# A nanobody against the arsenic resistance regulator ArsR1

The target is ArsR1, a transcriptional regulator from Fundidesulfovibrio: MKSFPSLFKALSDETRLRIVHLLADGELCVCDLTHALEMPQSTISRHLAHLKNAGLVSDRRHKTWAFYRLADDAPPLAREIVDTLTRHMKTVEPARKDLAALGKYRCCPDRNCEQPPKRGGRS

The starting binder is this nanobody: DVQLVESGGGLVHPGGSLRLSCAASGRTSRTNAMGWFRQAPGKDREFVAAITRHHGNTYYADSVQGRFTISRDNDKNSVYLQMNSLKPEDTAVYYCAALTSYRFTTSAEEYNYWGRGTQVTVSS

Predicted complex (target, then binder):
Amino acid sequence: MKSFPSLFKALSDETRLRIVHLLADGELCVCDLTHALEMPQSTISRHLAHLKNAGLVSDRRHKTWAFYRLADDAPPLAREIVDTLTRHMKTVEPARKDLAALGKYRCCPDRNCEQPPKRGGRS
Amino acid sequence: DVQLVESGGGLVHPGGSLRLSCAASGRTSRTNAMGWFRQAPGKDREFVAAITRHHGNTYYADSVQGRFTISRDNDKNSVYLQMNSLKPEDTAVYYCAALTSYRFTTSAEEYNYWGRGTQVTVSS
Repeated sequence: MKSFPSLFKALSDETRLRIVHLLADGELCVCDLTHALEMPQSTISRHLAHLKNAGLVSDRRHKTWAFYRLADDAPPLAREIVDTLTRHMKTVEPARKDLAALGKYRCCPDRNCEQPPKRGGRS
Repeated sequence: DVQLVESGGGLVHPGGSLRLSCAASGRTSRTNAMGWFRQAPGKDREFVAAITRHHGNTYYADSVQGRFTISRDNDKNSVYLQMNSLKPEDTAVYYCAALTSYRFTTSAEEYNYWGRGTQVTVSS
């Protein structure tokens, strides 16, 4: 189990908080994150590695693409903190703008992304 | 550690409407999506609709798109399925289900918690 200090260190960065917020409801590829956050892929990948090392995200590969999600095996405390954080970030800039940007554009099929499940929209 | 209770099923004529409700209790913060599956006699359970916990993304089976609307009330830990323009083919037992994985899926075998089901019958 990761220690509590490691969890809080991983979350004490604005970019990592924004990534966690965007991942709250499902997998995203690095391209989705670079688009939504308007940051270079190398920056996003570095932060994803930090979150993965802290046990907060996991990845899977499909062909040449990596998809990231919040870790299913994260400890109960980490899941509760992420849930609370996500609820409070809904109305906070820049998190609100990040989510809107993701809703307008998802990367994809020409880059060998696995096609996600069909979506109805956001509420 | 999550309990799901469905309500709102019944008998309606073709073209009618029903609203299903699913109340969740227990460790509901561990449910990252909730939704509905249905099972007609002699058939496999099939996905109907789901809504995600945090951002409210909605997903629909092709057969119900445009007729059914899923919604969520996080304060009541409840999800609702508004079913309009009902057809005889919609006749089934409707089950509420909850997913704990952060990887969304429409595969019933990946869902962790299930209600007992509520019967929906559409006939003349």

The site includes the target's loop at D25, the stretch from R69 to D72, and the helix bearing R79 and D83. The binder's CDR1 lies by that helix, CDR2 around D25, and CDR3 along R69 to D72. Numbering is sequential along each chain, with no antibody scheme, and edits always name binder residues.

Every structure and binding outcome here is computed, and nothing has been measured.

## CDR3 beside the target's D72 and R79

If we make T100Y, is the predicted binder stronger or weaker? Stronger. Threonine offers only a backbone hydrogen bond to target R79. Tyrosine keeps it, packs against target D72 and R79, and hydrogen-bonds to the D72 backbone, probably because its long, hydroxyl-tipped ring can span both. We keep Y100.

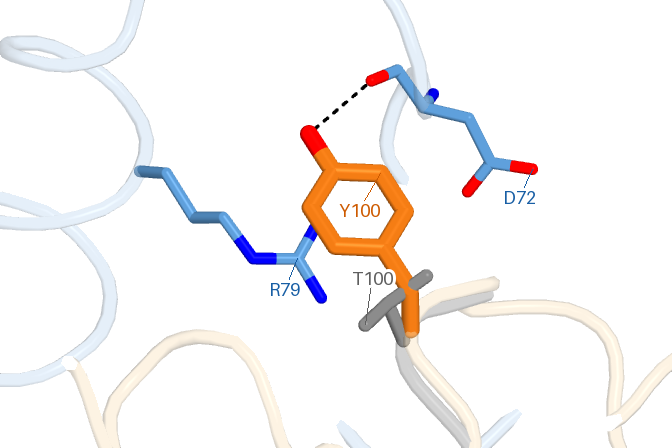
T100Y beside target D72 and R79, with the old side chain gray, the new one orange and target residues blue. The close-ups each come from a single predicted structure, whose polar contacts are dashed; a bond that most other predictions lack is treated as absent in the text.

## CDR2 and its surroundings

Does R30N+H55Q+F104V+T106A cost or gain us anything in predicted binding? It costs us, so we discard it. Q55 hydrogen-bonds to the target's backbone at H21 and L22 but lacks histidine's packing on H21. A106 gives up target P117, and binder S29 loses a hydrogen bond to target E80. Positions 30 and 104 make little contact either way. We cannot blame any one edit.

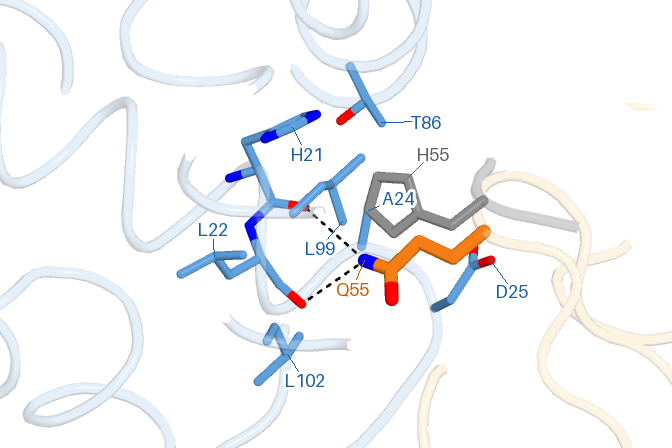
H55Q among target H21, L22, D25 and L99.

What does N57Y do to predicted affinity? It raises it. Asparagine only grazes target D25 and R119, whereas tyrosine packs on both and on R122. A broad ring suits arginine's flat end, which may outweigh binder H54's lost packing on target D25. The best design so far now carries T100Y+N57Y.

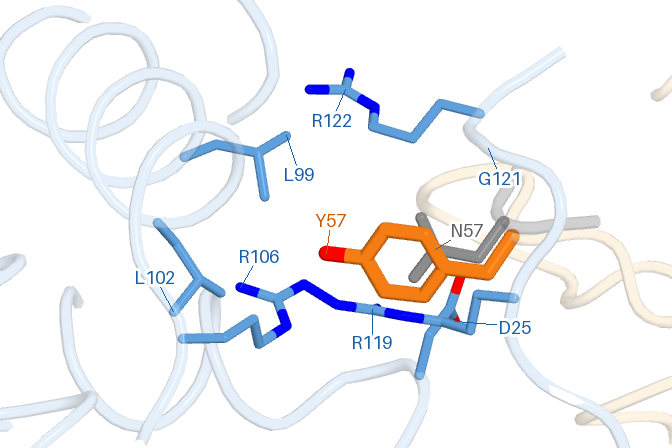
N57Y near target D25, R119 and R122.

How is modelled binding affected by H55R? Very negatively. Arginine adds a salt bridge to target D25 and a hydrogen bond to the L22 backbone, but stops packing on target H21. The fit of histidine's compact ring seems to matter more than a complementary charge. H55 stays.

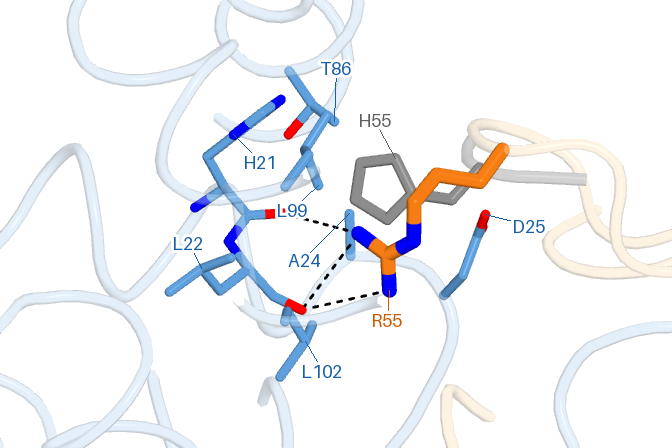
H55R among target H21, L22, D25 and L99.

With R53M, should we expect a stronger or weaker binder? Weaker. Arginine forms a salt bridge with target D83, although it sits near the like-charged R87. Neutral methionine merely brushes target D25. Binder H54 gains contact with D25 but loses target D83 and T86, and binder S29 also leaves D83. The bridge apparently holds the loops against the helix, and we keep R53.

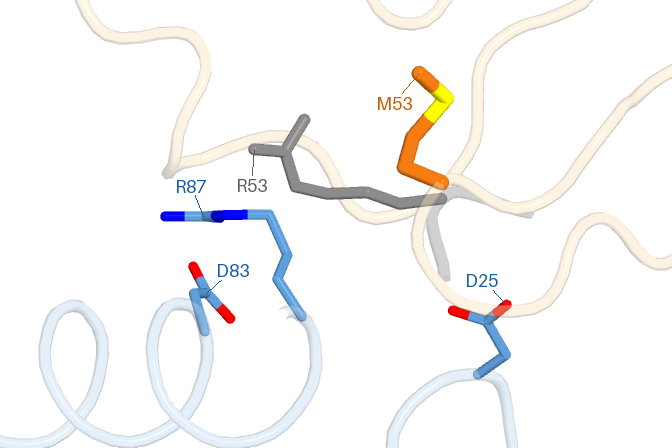
R53M with target D25, D83 and R87.

Does H55D cost or gain us predicted binding? It costs a great deal, and no reliable pose emerges. Histidine's ring lies against target H21, D25 and L99. Aspartate would offer less surface and put a negative charge beside D25, a plausible reason for the drop. We drop the mutant.

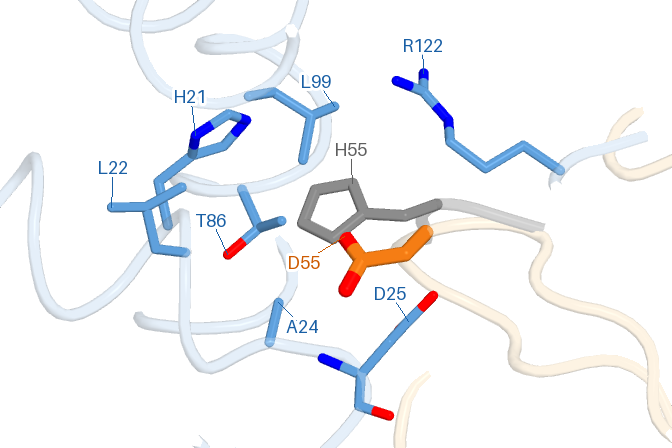
H55D laid onto the earlier design's pose, near target H21, D25 and L99.

What happens to computed affinity with R53Y+T58P+Y59K+F104L? It falls sharply, and the binder shifts. Y53 cannot form the salt bridge to target D83, P58 loses a backbone hydrogen bond with target G120, and K59 gives up packing on target R119. Position 104 has no lasting contact before or after. These losses may all contribute, and none of the edits is kept.

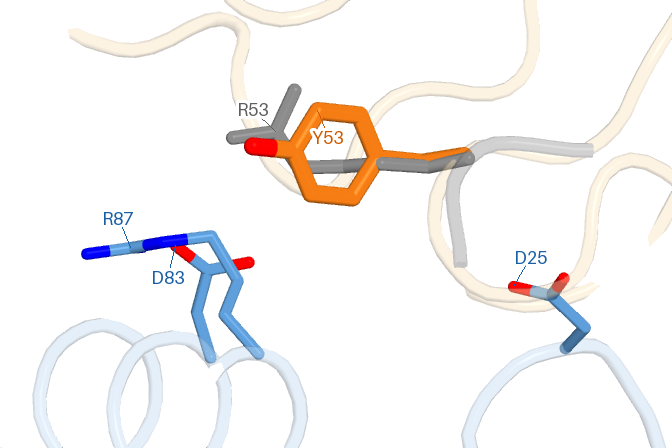
R53Y with target D25, D83 and R87.

How does predicted binding respond to Y57D? Negatively. Aspartate makes a salt bridge with target R119 but surrenders tyrosine's packing on target D25, R119 and R122. Binder H55 also trades target H21 for L22. As with asparagine, a short polar side chain seems to cover too little of this surface, so Y57 remains.

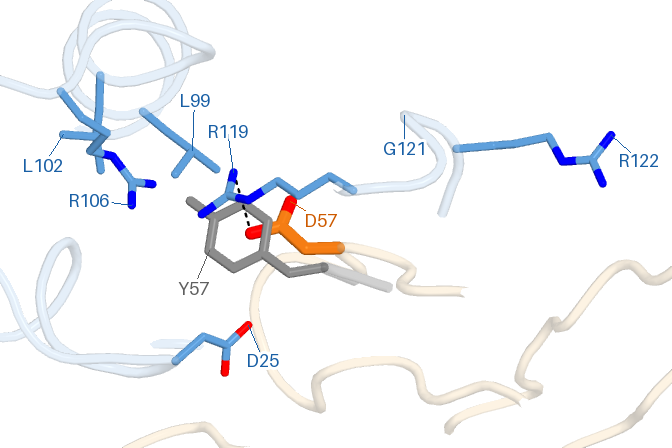
Y57D near target D25, R119 and R122.

## CDR3 and neighboring loops

If we make Y102V, is the modelled binder stronger or weaker? Much weaker. Tyrosine rests on target R69, L70, A71 and R79, while valine retains only the backbone hydrogen bond to target D72. Binder S29 also loses target R79 and D83, suggesting that the large ring helps seat the whole binder. Y102 stays.

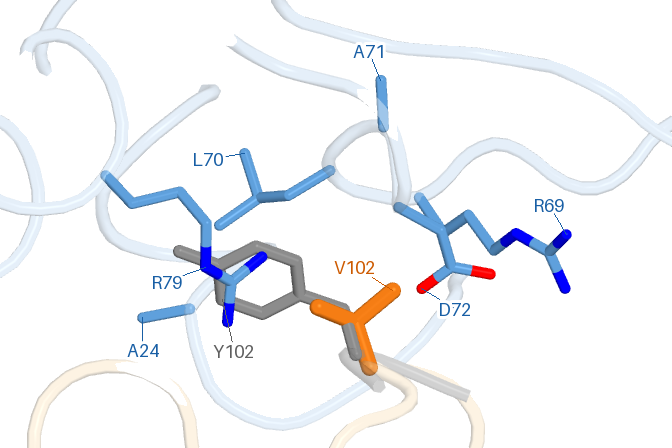
Y102V beside target R69, L70, A71, D72 and R79.

Does R103D cost or gain us anything in expected binding? Neither, as it holds about level. Arginine packs on target E27, R60 and R69, close to the positive charges of the latter two. Aspartate still packs on R69 but now faces the negative E27. In this mixed patch, one repulsion probably replaces another. We stay with R103.

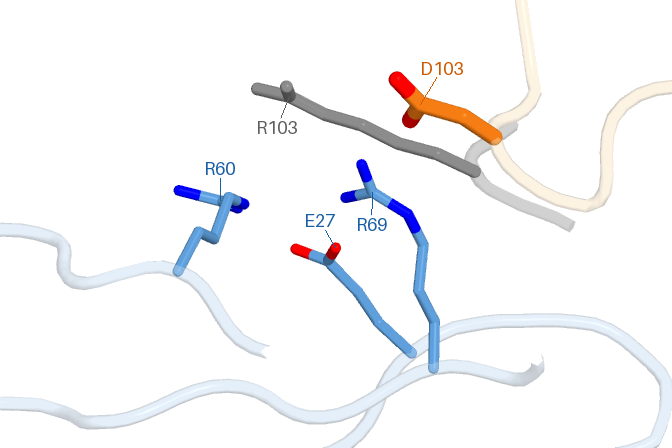
R103D among target E27, R60 and R69.

What does N32T+Y59K+T105I+T106I do to predicted affinity? It leaves it about the same, though the pose moves. K59 loses target R119 and I106 loses target P117, while positions 32 and 105 make little or no contact. Binder R30 gains a salt bridge to target E80, perhaps offsetting the losses. We carry none of these forward.

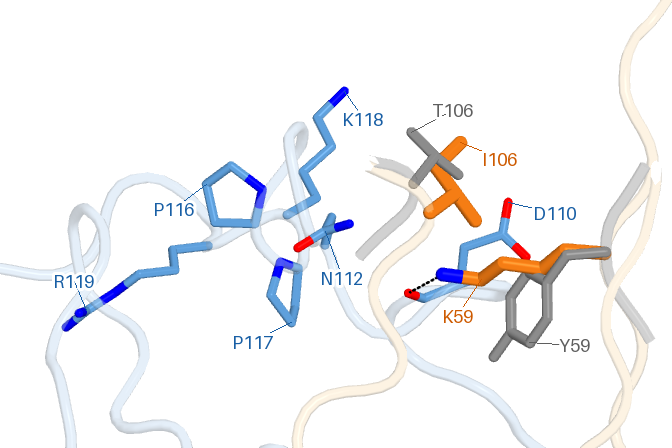
Y59K and T106I near target P116, P117, K118 and R119.

How is computed binding affected by F104W? It weakens greatly. Phenylalanine has no lasting target contact, and tryptophan finds one with N112. But the binder moves, with S29 leaving target D83, Y57 leaving target R119, and R103 leaving target E27. The bulkier ring may be hard to accommodate in the earlier pose, so we retain F104.

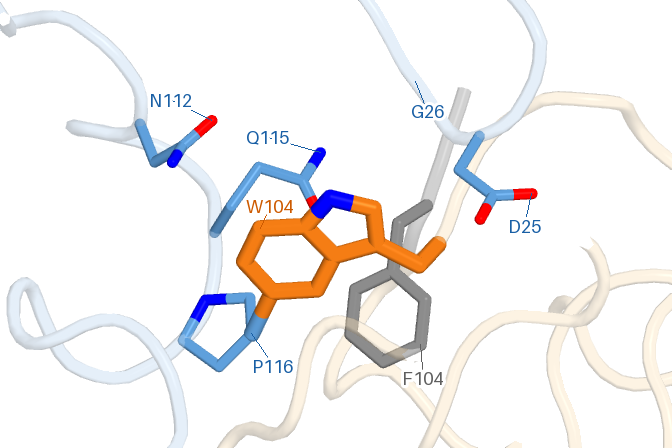
F104W near target D25, G26 and N112.

## Across the three loops

Would G56P give a stronger or weaker binder in the prediction? A far weaker one, with no dependable pose. The backbone of this CDR2 glycine hydrogen-bonds to target D25. Proline has no amide hydrogen to donate and restricts the backbone, either of which could disrupt the loop. G56 stays.

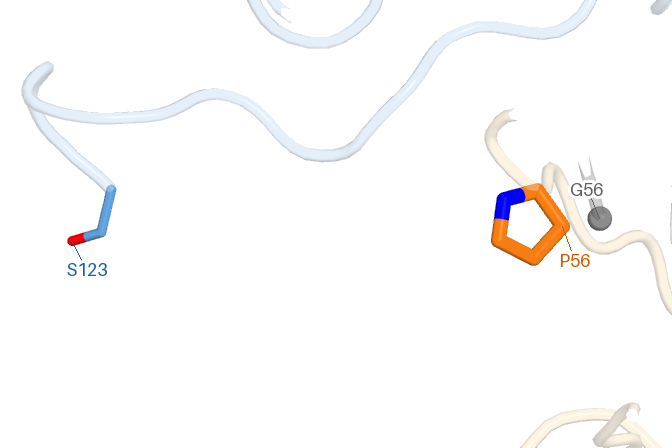
G56P with target S123.

Does R53Y+Y57G+R103Y+T105R cost or gain us modelled binding? It costs heavily, and we set it aside. Without a trustworthy pose, we can only reason from the old contacts. The edits remove the charge that pairs with target D83 and the ring covering target D25, R119 and R122. They also alter two CDR3 positions, whose share we cannot separate.

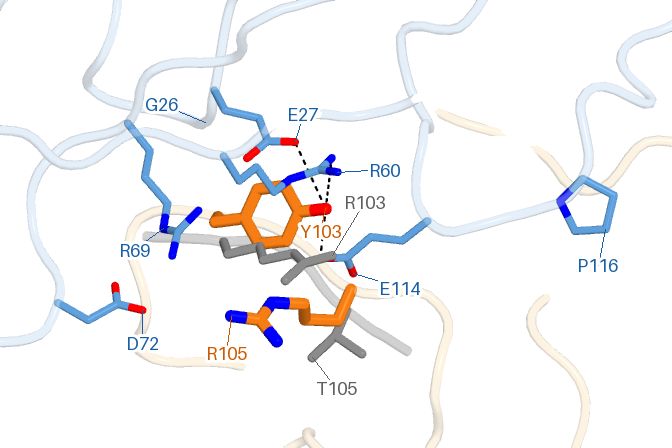
R103Y and T105R near target E27, R60, R69 and E114.

What does I51L+R53L+Y59V+S101N do to expected affinity? It reduces it greatly, again leaving the pose uncertain. Leucine cannot replace R53's salt bridge to target D83. Y59's packing on target R119 and S101's hydrogen bond to target D72 are also at risk, while I51 only skims target S123. No single cause is isolated, and the best design so far stands.

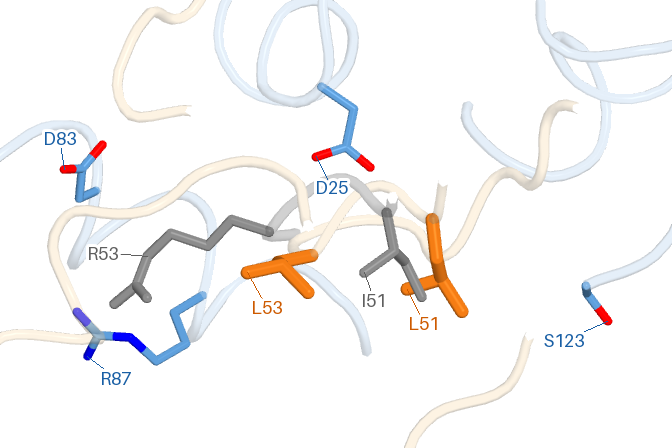
R53L and I51L with target D25, D83, R87 and S123.

How is predicted binding affected by R30Y+N32F+I51V+Y59F? Positively. In CDR1, two glancing contacts become ring packing, with Y30 on target R79 and F32 on target D25 and G26. Neither V51 nor F59 keeps a lasting contact. Binder H54 gains packing on target K90, while binder R103 loses target E27. The new rings are a plausible explanation, but the credit belongs to the set, and we keep all four edits.

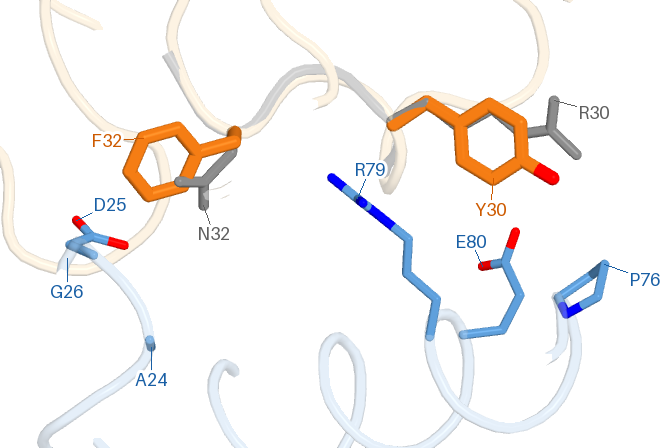
N32F and R30Y beside target D25, G26 and R79.

## The whole interface

The best design overall carries R30Y+N32F+I51V+N57Y+Y59F+T100Y. It is predicted to bind far better than the start, with a confidently modelled interface.

Its sequence is: DVQLVESGGGLVHPGGSLRLSCAASGRTSYTFAMGWFRQAPGKDREFVAAVTRHHGYTFYADSVQGRFTISRDNDKNSVYLQMNSLKPEDTAVYYCAALYSYRFTTSAEEYNYWGRGTQVTVSS

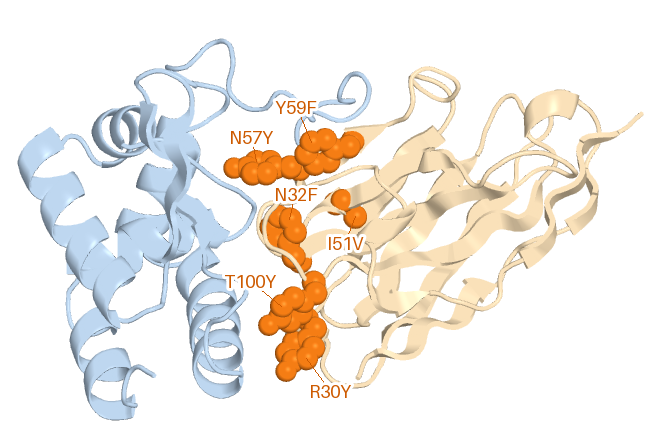
The final complex, with the target pale blue, the binder pale orange and side chains that differ from the start as orange spheres.

## What this target wants

The predictions favor a CDR2 wrapped around target D25, with hydrogen bonds from T52 and the backbone of positions 54 to 56. They favor histidine at 55 against target H21 and L99, glycine at 56, and a tyrosine ring at 57. On the target's helix, they favor the positive R53 paired with D83, with binder H54 packed alongside.

In CDR3, they favor tyrosines at 100 and 102 against target R79 and the stretch ending at D72, with binder S101 hydrogen-bonding to D72. Rings at binder 30 and 32 also look useful, though they are tested only as part of a group. Position 103 tolerates either charge.

The predictions argue against removing the charge at 53, shrinking the rings at 57 or 102, placing proline at 56, or enlarging 104 to tryptophan. They also warn against trading ring packing for a salt bridge, which lowers computed binding at both 55 and 57.